How does an antibody hold a surface studded with positive charge, where lysines and arginines alternate with small greasy patches and a glycine-containing loop? Acidic side chains can answer the charges, but the patches between them call for close, nonpolar contact, and the two demands meet within a few residues of each other. The target here is the large ribosomal subunit protein uL18 from Candidatus Gottesmanbacteria, a member of a family that binds ribosomal RNA. All structures and binding changes below are computed by a model; none has been measured at the bench.

Target, uL18: MFGKLTKRQLQSKRKKRVRARISGTKDRPRLSISKTNYALYAQLIDDTKHAVFCGFTVKGKNITAAKKLGDVIIKETLKRKIKSVVFDRSANRYHGVVKQIADTIRAGGIKL
Starting antibody, heavy and light variable domains: VH: EVQLQQSGPELVKPGASVKISCKASGYDFTYYKMNWMKQSPEKSLEWIGEINPGFGDTTDNQKFKAKATLTVDKSSSTAYMQLKSLTSEDSAVYYCARGFLDYWGQGTSVTVSS VL: DIVLTQSPASLAVSLGQRATISCRASESISDGYESELQWYQQKPGQPPKVLIYAADNLASGVPARFSGSGSGTDFSLNIHPVEEDDIAMYFCQQRSTDPETFGGGTKLEIK

Structure prediction before any mutation:
């Protein structure tokens, strides 16, 4: 019957969605990246409290801007003594600018 | 160009202490954690710990917490590792490496002989 | 502590062939987060040089004949084609869980 195949497909999609879900904490916050037409933004998020405790922005969307954003994130995470973050890739393709942000942060010694 | 220049080889007696330096150049010293590794002839590499050069806080491998003390001098862009109460088990090459270990110092050989 | 077991301990490969080195972790290196597993090459008298980071990313300046793969507990370094310059020790390392740990090493030789 049609419902049986659809039910199995729905269960598989829910499992994938659950397994792909990522969550940040105070000690390992979620790093969320956003791009606009002319700027890069990032947030450090404690999902257990539904709170953004730090935000970052740089003008530009090229590799140079990505490196600048990564540097600002490194400086703030080191100041806050944050050793690792959860890099939220689920909303963004992992190449180009987003990969450069991650690589810059990794280069500072922050674990992703 | 990023460079990490370590202090020279050490030949010491059991019970002594040594302080190994790692002078950084070519980058902003305070933006990159500094790591220390031990490589003995019989064992693979071991991670000793890391130091946040801007604020001095460390994350230490518990195995080395009583053996090694990590410090920095920001004004000279130099990281230090002091090893105390040396035994023959401490004979090894010690490395500093920055960040996610993309740049390494040349290594410092420590030989503990009776 | 996460124990990384490399195999084989020693490997002899003909020039131009494929070398495969395995690294198995005693605990899963999380799939829901980055797998912070790195591969290094070390030649005598030199410090280790990073080849691969985050399991499958090629480090800057490293030839494309090196590649990494794996997730969870099972990771591999591949070298194809093997060249004479590849005679070295190879190490894996996990940076996902403190303390960071290294594999025991694999010696690559040309036969």

Residues are numbered sequentially along each chain, not by an antibody scheme. "Heavy" and "light" mark the antibody's residues; the others belong to the target. Each round tests its substitutions on the template, the best design so far.

Note on heavy Tyr32Asp, heavy Gly99Ser and light Tyr33Phe, tried together in the first round: predicted binding goes down, by a large margin, and the template stands. In the template, heavy Tyr32, in CDR-H1, rests against Ala107 and Gly108. Heavy Gly99, in CDR-H3, lightly brushes the loop from Arg106 to Gly109, and light Tyr33, in CDR-L1, covers Arg28 and Val86. The variant has no reliably modelled interface, so its new contacts cannot be read. One inference is that aspartate, small and charged, cannot replace the tyrosine ring against Ala107 and Gly108.

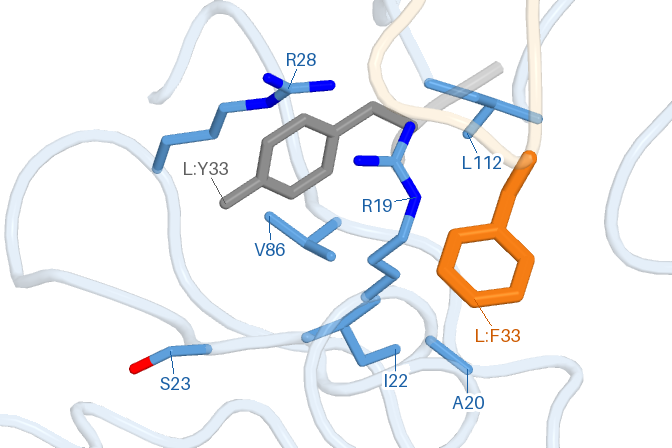
Close-up of light Tyr33Phe laid onto the earlier design's pose, with the old side chain gray, the new one orange and target residues including Arg28, Val86 and Leu112 blue. Each close-up shows one of several predicted models, with close polar atoms joined by dashes; the text goes by what most predictions agree on, which may be fewer bonds.

Relative to the template, heavy Gly99Asn with light Glu100Met is predicted to weaken the association with the target severely, so neither is kept. Heavy Gly99 has only light contact with the Arg106–Gly109 stretch, while light Glu100, in CDR-L3, lies along Lys111 and forms a salt bridge with it. Methionine cannot form that bridge, and asparagine adds a side chain where glycine has none. The added bulk at position 99 may be hard to accommodate, but the pair was not separated and the model offers no dependable pose.

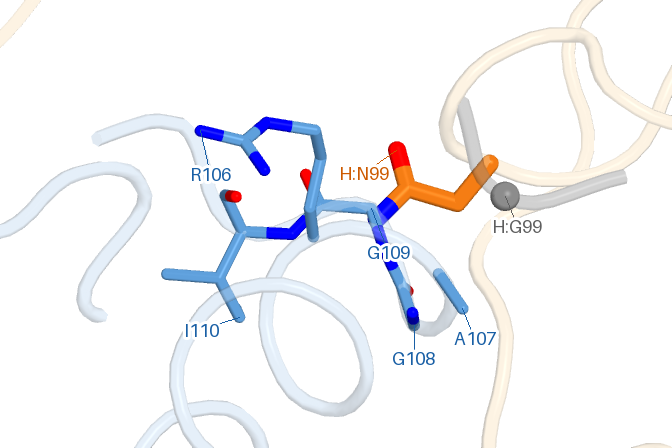
Close-up of heavy Gly99Asn laid onto the earlier design's pose, near Arg106, Ala107, Gly108 and Gly109.

Heavy Tyr32Trp and light Asn57Ser are evaluated together for their effect on binding, and the predicted call is strongly unfavorable. The template is unchanged. Heavy Tyr32 again starts against Ala107 and Gly108; light Asn57, in CDR-L2, makes only slight contact with Tyr94 and Lys99. Tryptophan keeps an aromatic ring but is larger than tyrosine and lacks its hydroxyl, so the site may not tolerate the exchange. With no trustworthy arrangement for the variant, that remains an inference, and serine's share is unknown.

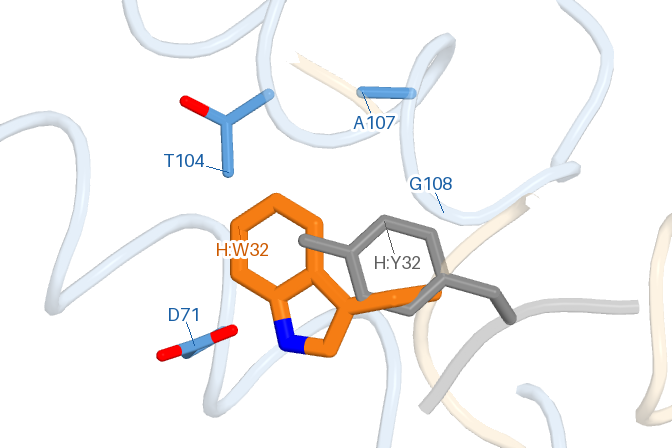
Close-up of heavy Tyr32Trp, near Asp71, Thr104, Ala107 and Gly108.

For the variant with heavy Lys33Phe and light Tyr33Phe, binding to the target probably improves, and both substitutions enter the template. Heavy Lys33, in CDR-H1, touches Leu78 but sits near the like-charged Lys83. Phenylalanine there meets Leu78, Lys83 and Gly109, and the backbone hydrogen bond to Gly108 survives. Light Phe33 now lies against Phe87 and Tyr94 instead of Arg28 and Val86. Elsewhere, light Glu34 gains a hydrogen bond to Tyr94 and a salt bridge with Arg106, and light Asn57 a hydrogen bond to Lys99, while a few peripheral contacts disappear. Relief of the lysine–lysine repulsion plausibly helps, though the two changes are not isolated.

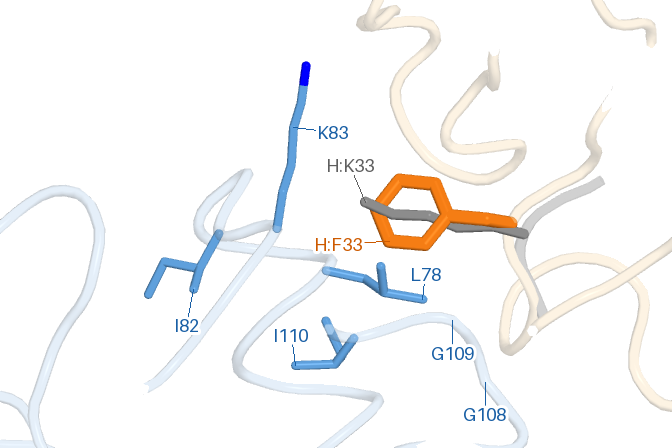
Close-up of heavy Lys33Phe, near Leu78, Lys83, Gly108 and Gly109.

Heavy Asn52Phe and light Tyr53Phe are scored as a pair, with a computed verdict of heavy loss; the template keeps both original residues. The side chain of heavy Asn52, in CDR-H2, hydrogen-bonds to the backbone of Leu78 and also touches that residue. Light Tyr53, a framework residue, hydrogen-bonds to Lys99 and Asp103 and lies against Asp103 and Arg106. Phenylalanine can make neither set of side-chain hydrogen bonds, which is a likely reason for the drop, although no confident interface is available to confirm it.

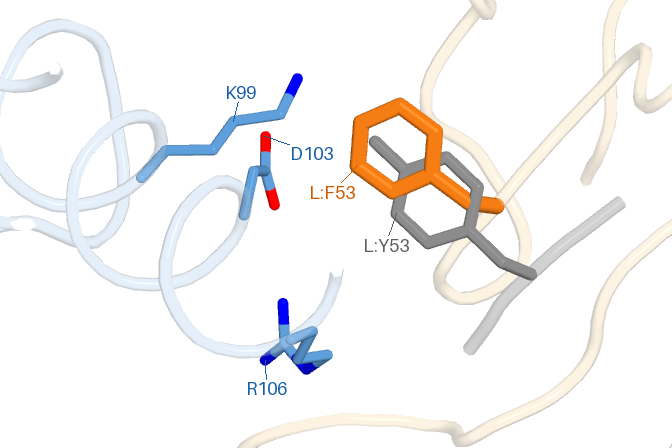
Close-up of light Tyr53Phe, near Lys99, Asp103 and Arg106.

Note on heavy Tyr32Val, heavy Phe55Tyr and heavy Gly99Ser: predicted binding goes down sharply, and none is carried forward. Heavy Tyr32 faces Ala107 and Gly108, heavy Phe55 in CDR-H2 covers Leu78 and Lys79, and heavy Gly99 skims Ala107 to Gly109. Valine is nonpolar but has no aromatic ring, so it probably gives up much of tyrosine's contact area. The model does not settle on an interface, and three simultaneous changes leave the individual effects open.

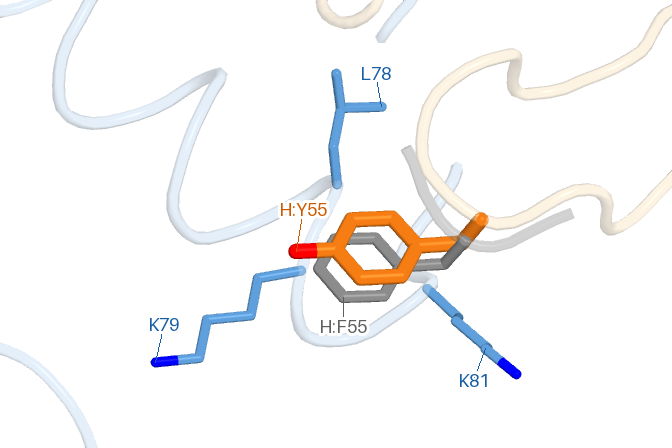
Close-up of heavy Phe55Tyr, near Leu78, Lys79 and Lys81.

Relative to the template, heavy Phe55Tyr with light Phe33Met is not expected to alter the association with the target appreciably, so the template stays as it is. Heavy Tyr55 keeps the contacts of phenylalanine with Leu78 and Lys79. Light Met33 still reaches Phe87 and Tyr94 and adds Arg89. Both replacements retain substantial nonpolar surface, which may be why the pair changes so little.

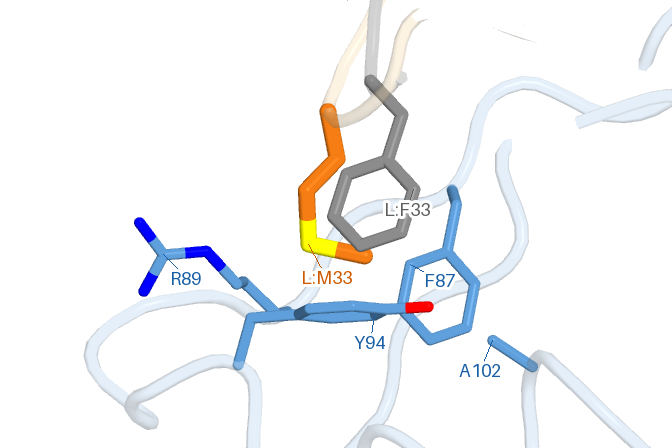
Close-up of light Phe33Met, near Phe87, Arg89, Tyr94 and Ala102.

Heavy Phe33Trp, heavy Phe100Asp and light Tyr53Arg are evaluated together, and the predicted call is very unfavorable. The template is retained. Heavy Phe33 occupies the Leu78, Lys83 and Gly109 surface, heavy Phe100 in CDR-H3 contacts Arg106 and Ala107, and light Tyr53 hydrogen-bonds to Lys99 and Asp103. Arginine at light 53 would bring positive charge toward Lys99 and Arg106, a plausible source of repulsion. No usable pose emerges, however, so the damage cannot be divided among the three.

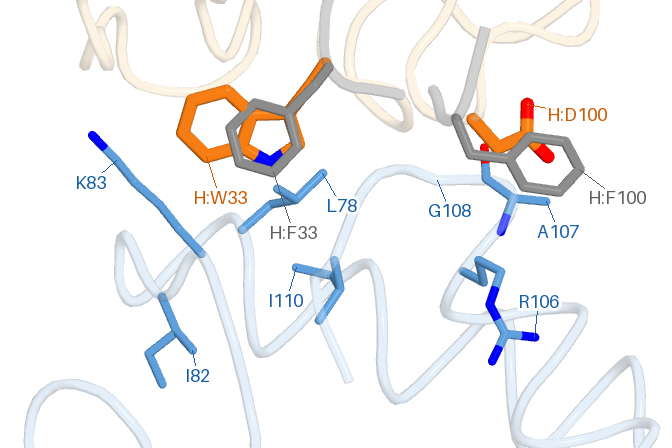
Close-up of heavy Phe33Trp and heavy Phe100Asp laid onto the earlier design's pose, near Leu78, Lys83, Arg106 and Ala107.

For the variant with heavy Gly99Tyr and light Glu34Arg, binding to the target probably deteriorates badly, and neither change is adopted. Light Glu34, in CDR-L1, contacts Tyr94, hydrogen-bonds to it and forms a salt bridge with Arg106. Arginine reverses that charge and would face Arg106 with a like one, a reasonable explanation for some of the loss. Heavy Gly99, beside Ala107 to Gly109, changes at the same time to a bulky residue, and the resulting interface is not resolved.

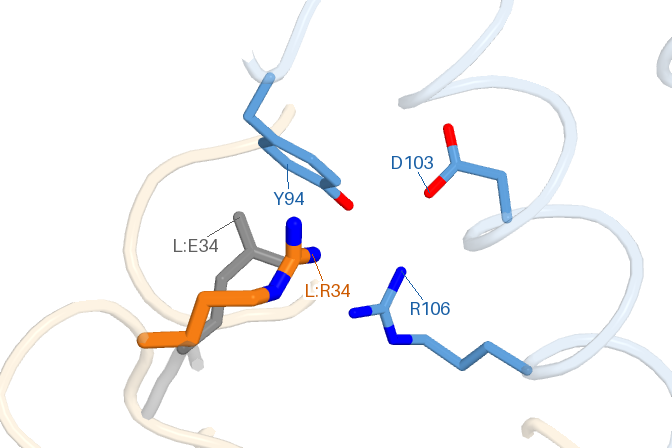
Close-up of light Glu34Arg laid onto the earlier design's pose, near Tyr94, Asp103 and Arg106.

Heavy Tyr31Phe and light Asn57Asp are scored together, and the computed verdict is a large loss, so the template does not move. Heavy Tyr31, in CDR-H1, lies against Lys75; light Asn57 hydrogen-bonds to Lys99. Phenylalanine removes only a hydroxyl, and aspartate places a negative charge near a lysine, which might have seemed helpful. The known contacts therefore do not explain the size of the drop, and the variant's own contacts are too uncertain to consult.

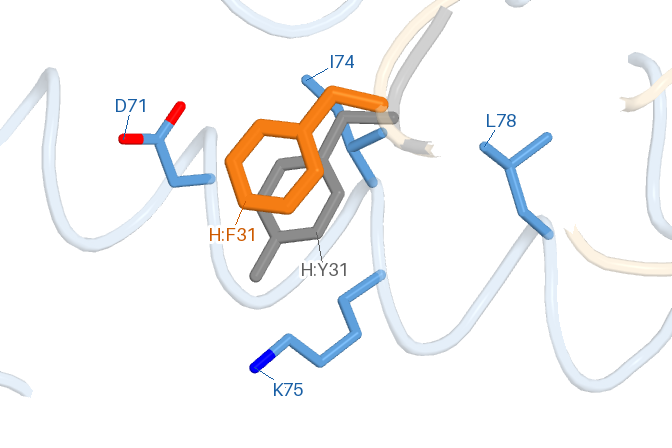
Close-up of heavy Tyr31Phe laid onto the earlier design's pose, near Asp71, Ile74, Lys75 and Leu78.

Note on heavy Thr30Trp, heavy Phe100Ile and light Glu36Tyr: predicted binding goes down by a wide margin, and the template persists. Heavy Thr30, in CDR-H1, only grazes Leu78, and heavy Phe100 covers Arg106 and Ala107. Light Glu36, in CDR-L1, forms a salt bridge with Arg106. Tyrosine carries no negative charge to preserve that bridge, a likely contributor, but the other two changes may matter as well, and the model gives no firm pose.

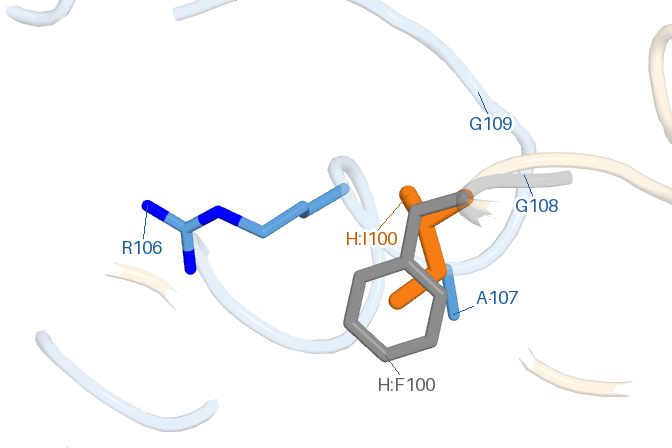
Close-up of heavy Phe100Ile laid onto the earlier design's pose, near Arg106, Ala107, Gly108 and Gly109.

Relative to the template, heavy Phe55Tyr with light Asp31Thr and light Gly32Asn is predicted to strengthen the association with the target, and all three substitutions are carried forward. Heavy Tyr55 retains contact with Leu78 and Lys79. In CDR-L1, light Asp31 and Gly32 had no steady target contact; Thr31 now lightly meets Arg28 and Leu112, while Asn32 touches Ile22 and its side chain hydrogen-bonds to the backbone of Phe87. Heavy Thr59 also reaches Lys83, and light Phe33 reaches Ala102. Asparagine's new polar contact is a plausible source of the gain, but the trio is not dissected.

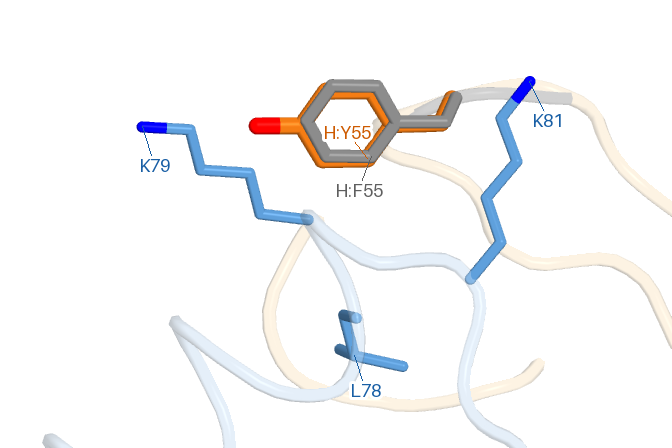
Close-up of heavy Phe55Tyr, near Leu78, Lys79 and Lys81.

Heavy Tyr32Asp, light Glu36Tyr and light Tyr53Trp are evaluated as a set, and the predicted call is markedly unfavorable; the template is kept. The set replaces the tyrosine against Ala107 and Gly108, the glutamate bridged to Arg106, and the tyrosine hydrogen-bonded to Lys99 and Asp103. Losing the negative charge opposite Arg106 probably hurts, though its share cannot be separated from the rest. Once more, the variant's interface is too poorly defined to interpret.

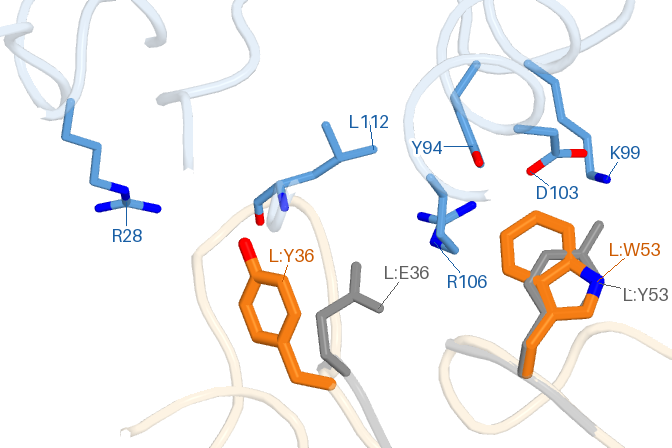
Close-up of light Tyr53Trp and light Glu36Tyr laid onto the earlier design's pose, near Tyr94, Lys99, Asp103 and Arg106.

For the light Glu34Ser variant, binding to the target probably improves, and serine joins the template. This substitution is made alone, so the predicted gain belongs to it. Glu34 had contacted and hydrogen-bonded to Tyr94 and formed a salt bridge with Arg106; Ser34 has only faint contact with Arg106 and Leu112. The visible contacts shrink, so they do not explain the improvement.

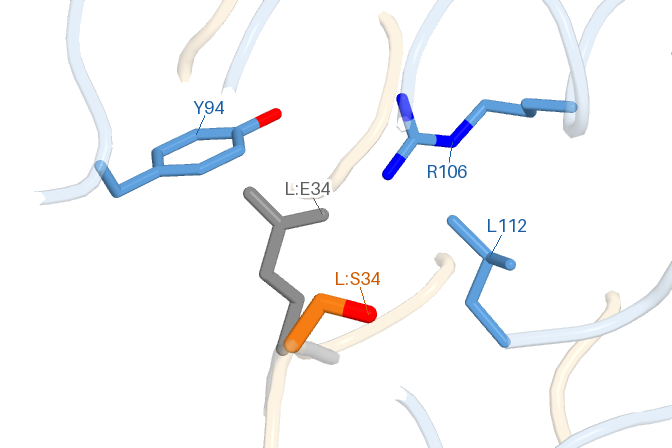
Close-up of light Glu34Ser, near Tyr94, Arg106 and Leu112.

Heavy Phe100Ser and light Glu100Leu are scored together, and the computed verdict is neutral; the template keeps its original residues. Heavy Ser100 still contacts Arg106 and gains a backbone hydrogen bond to Ala107. Light Leu100 gives up the salt bridge with Lys111, as does heavy Glu50 in CDR-H2, and light Thr31 loses a hydrogen bond to the backbone of Leu112. Light Arg95, in CDR-L3, gains a hydrogen bond to the backbone of Gly109 but sits near the like-charged Arg106. These gains and losses may roughly cancel.

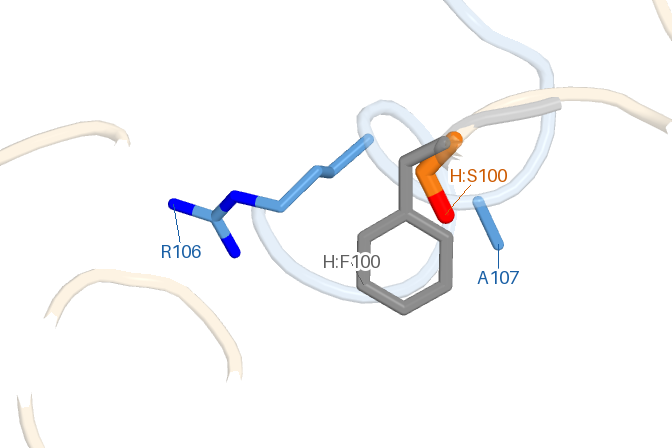
Close-up of heavy Phe100Ser, near Arg106 and Ala107.

The best design is therefore the template that took in light Glu34Ser. It carries heavy Lys33Phe and Phe55Tyr, and light Asp31Thr, Gly32Asn, Tyr33Phe and Glu34Ser. Its predicted binding is much stronger than that of the starting antibody.

Final antibody, heavy and light variable domains: VH: EVQLQQSGPELVKPGASVKISCKASGYDFTYYFMNWMKQSPEKSLEWIGEINPGYGDTTDNQKFKAKATLTVDKSSSTAYMQLKSLTSEDSAVYYCARGFLDYWGQGTSVTVSS VL: DIVLTQSPASLAVSLGQRATISCRASESISTNFSSELQWYQQKPGQPPKVLIYAADNLASGVPARFSGSGSGTDFSLNIHPVEEDDIAMYFCQQRSTDPETFGGGTKLEIK

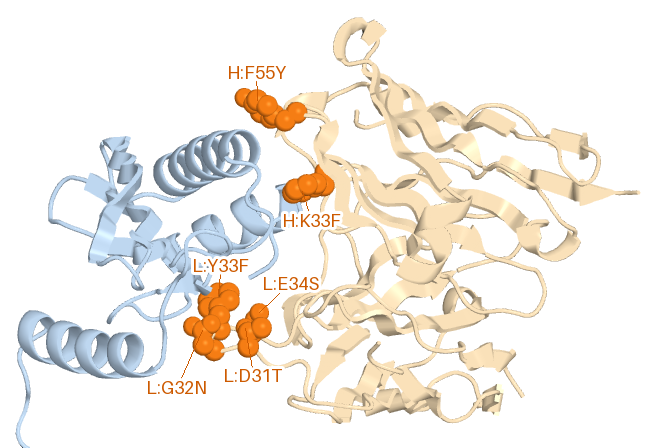
The whole final complex, with uL18 pale blue, the antibody pale orange and the side chains that differ from the start shown as orange spheres.

What the predictions favor on this target is nonpolar contact between the charges and acidic groups placed opposite them. Heavy 33 favors phenylalanine over lysine near Leu78 and Lys83, and light 33 accepts phenylalanine or methionine beside Phe87 and Tyr94. Heavy 55 accepts either phenylalanine or tyrosine over Leu78 and Lys79. Heavy Tyr32 and light Tyr53 are best left as tyrosine, and heavy Gly99 as glycine: every replacement tried there accompanied a large predicted loss, though always alongside other changes. Heavy Asn52 and light Glu36 deserve the same caution, for their hydrogen bond to Leu78 and salt bridge with Arg106.

Acid is not welcome everywhere. At light 34, serine is predicted to beat glutamate despite fewer contacts, whereas arginine appeared only in a failing pair. Light Asn32 offers a useful polar contact with the backbone of Phe87. Heavy Phe100 and light Glu100 look less strict, since their joint replacement by serine and leucine is predicted to be neutral, although other replacements there accompanied losses. Above all, avoid setting new positive charge against the lysines and arginines of uL18, and avoid adding bulk at heavy 99 beside the Ala107–Gly109 loop.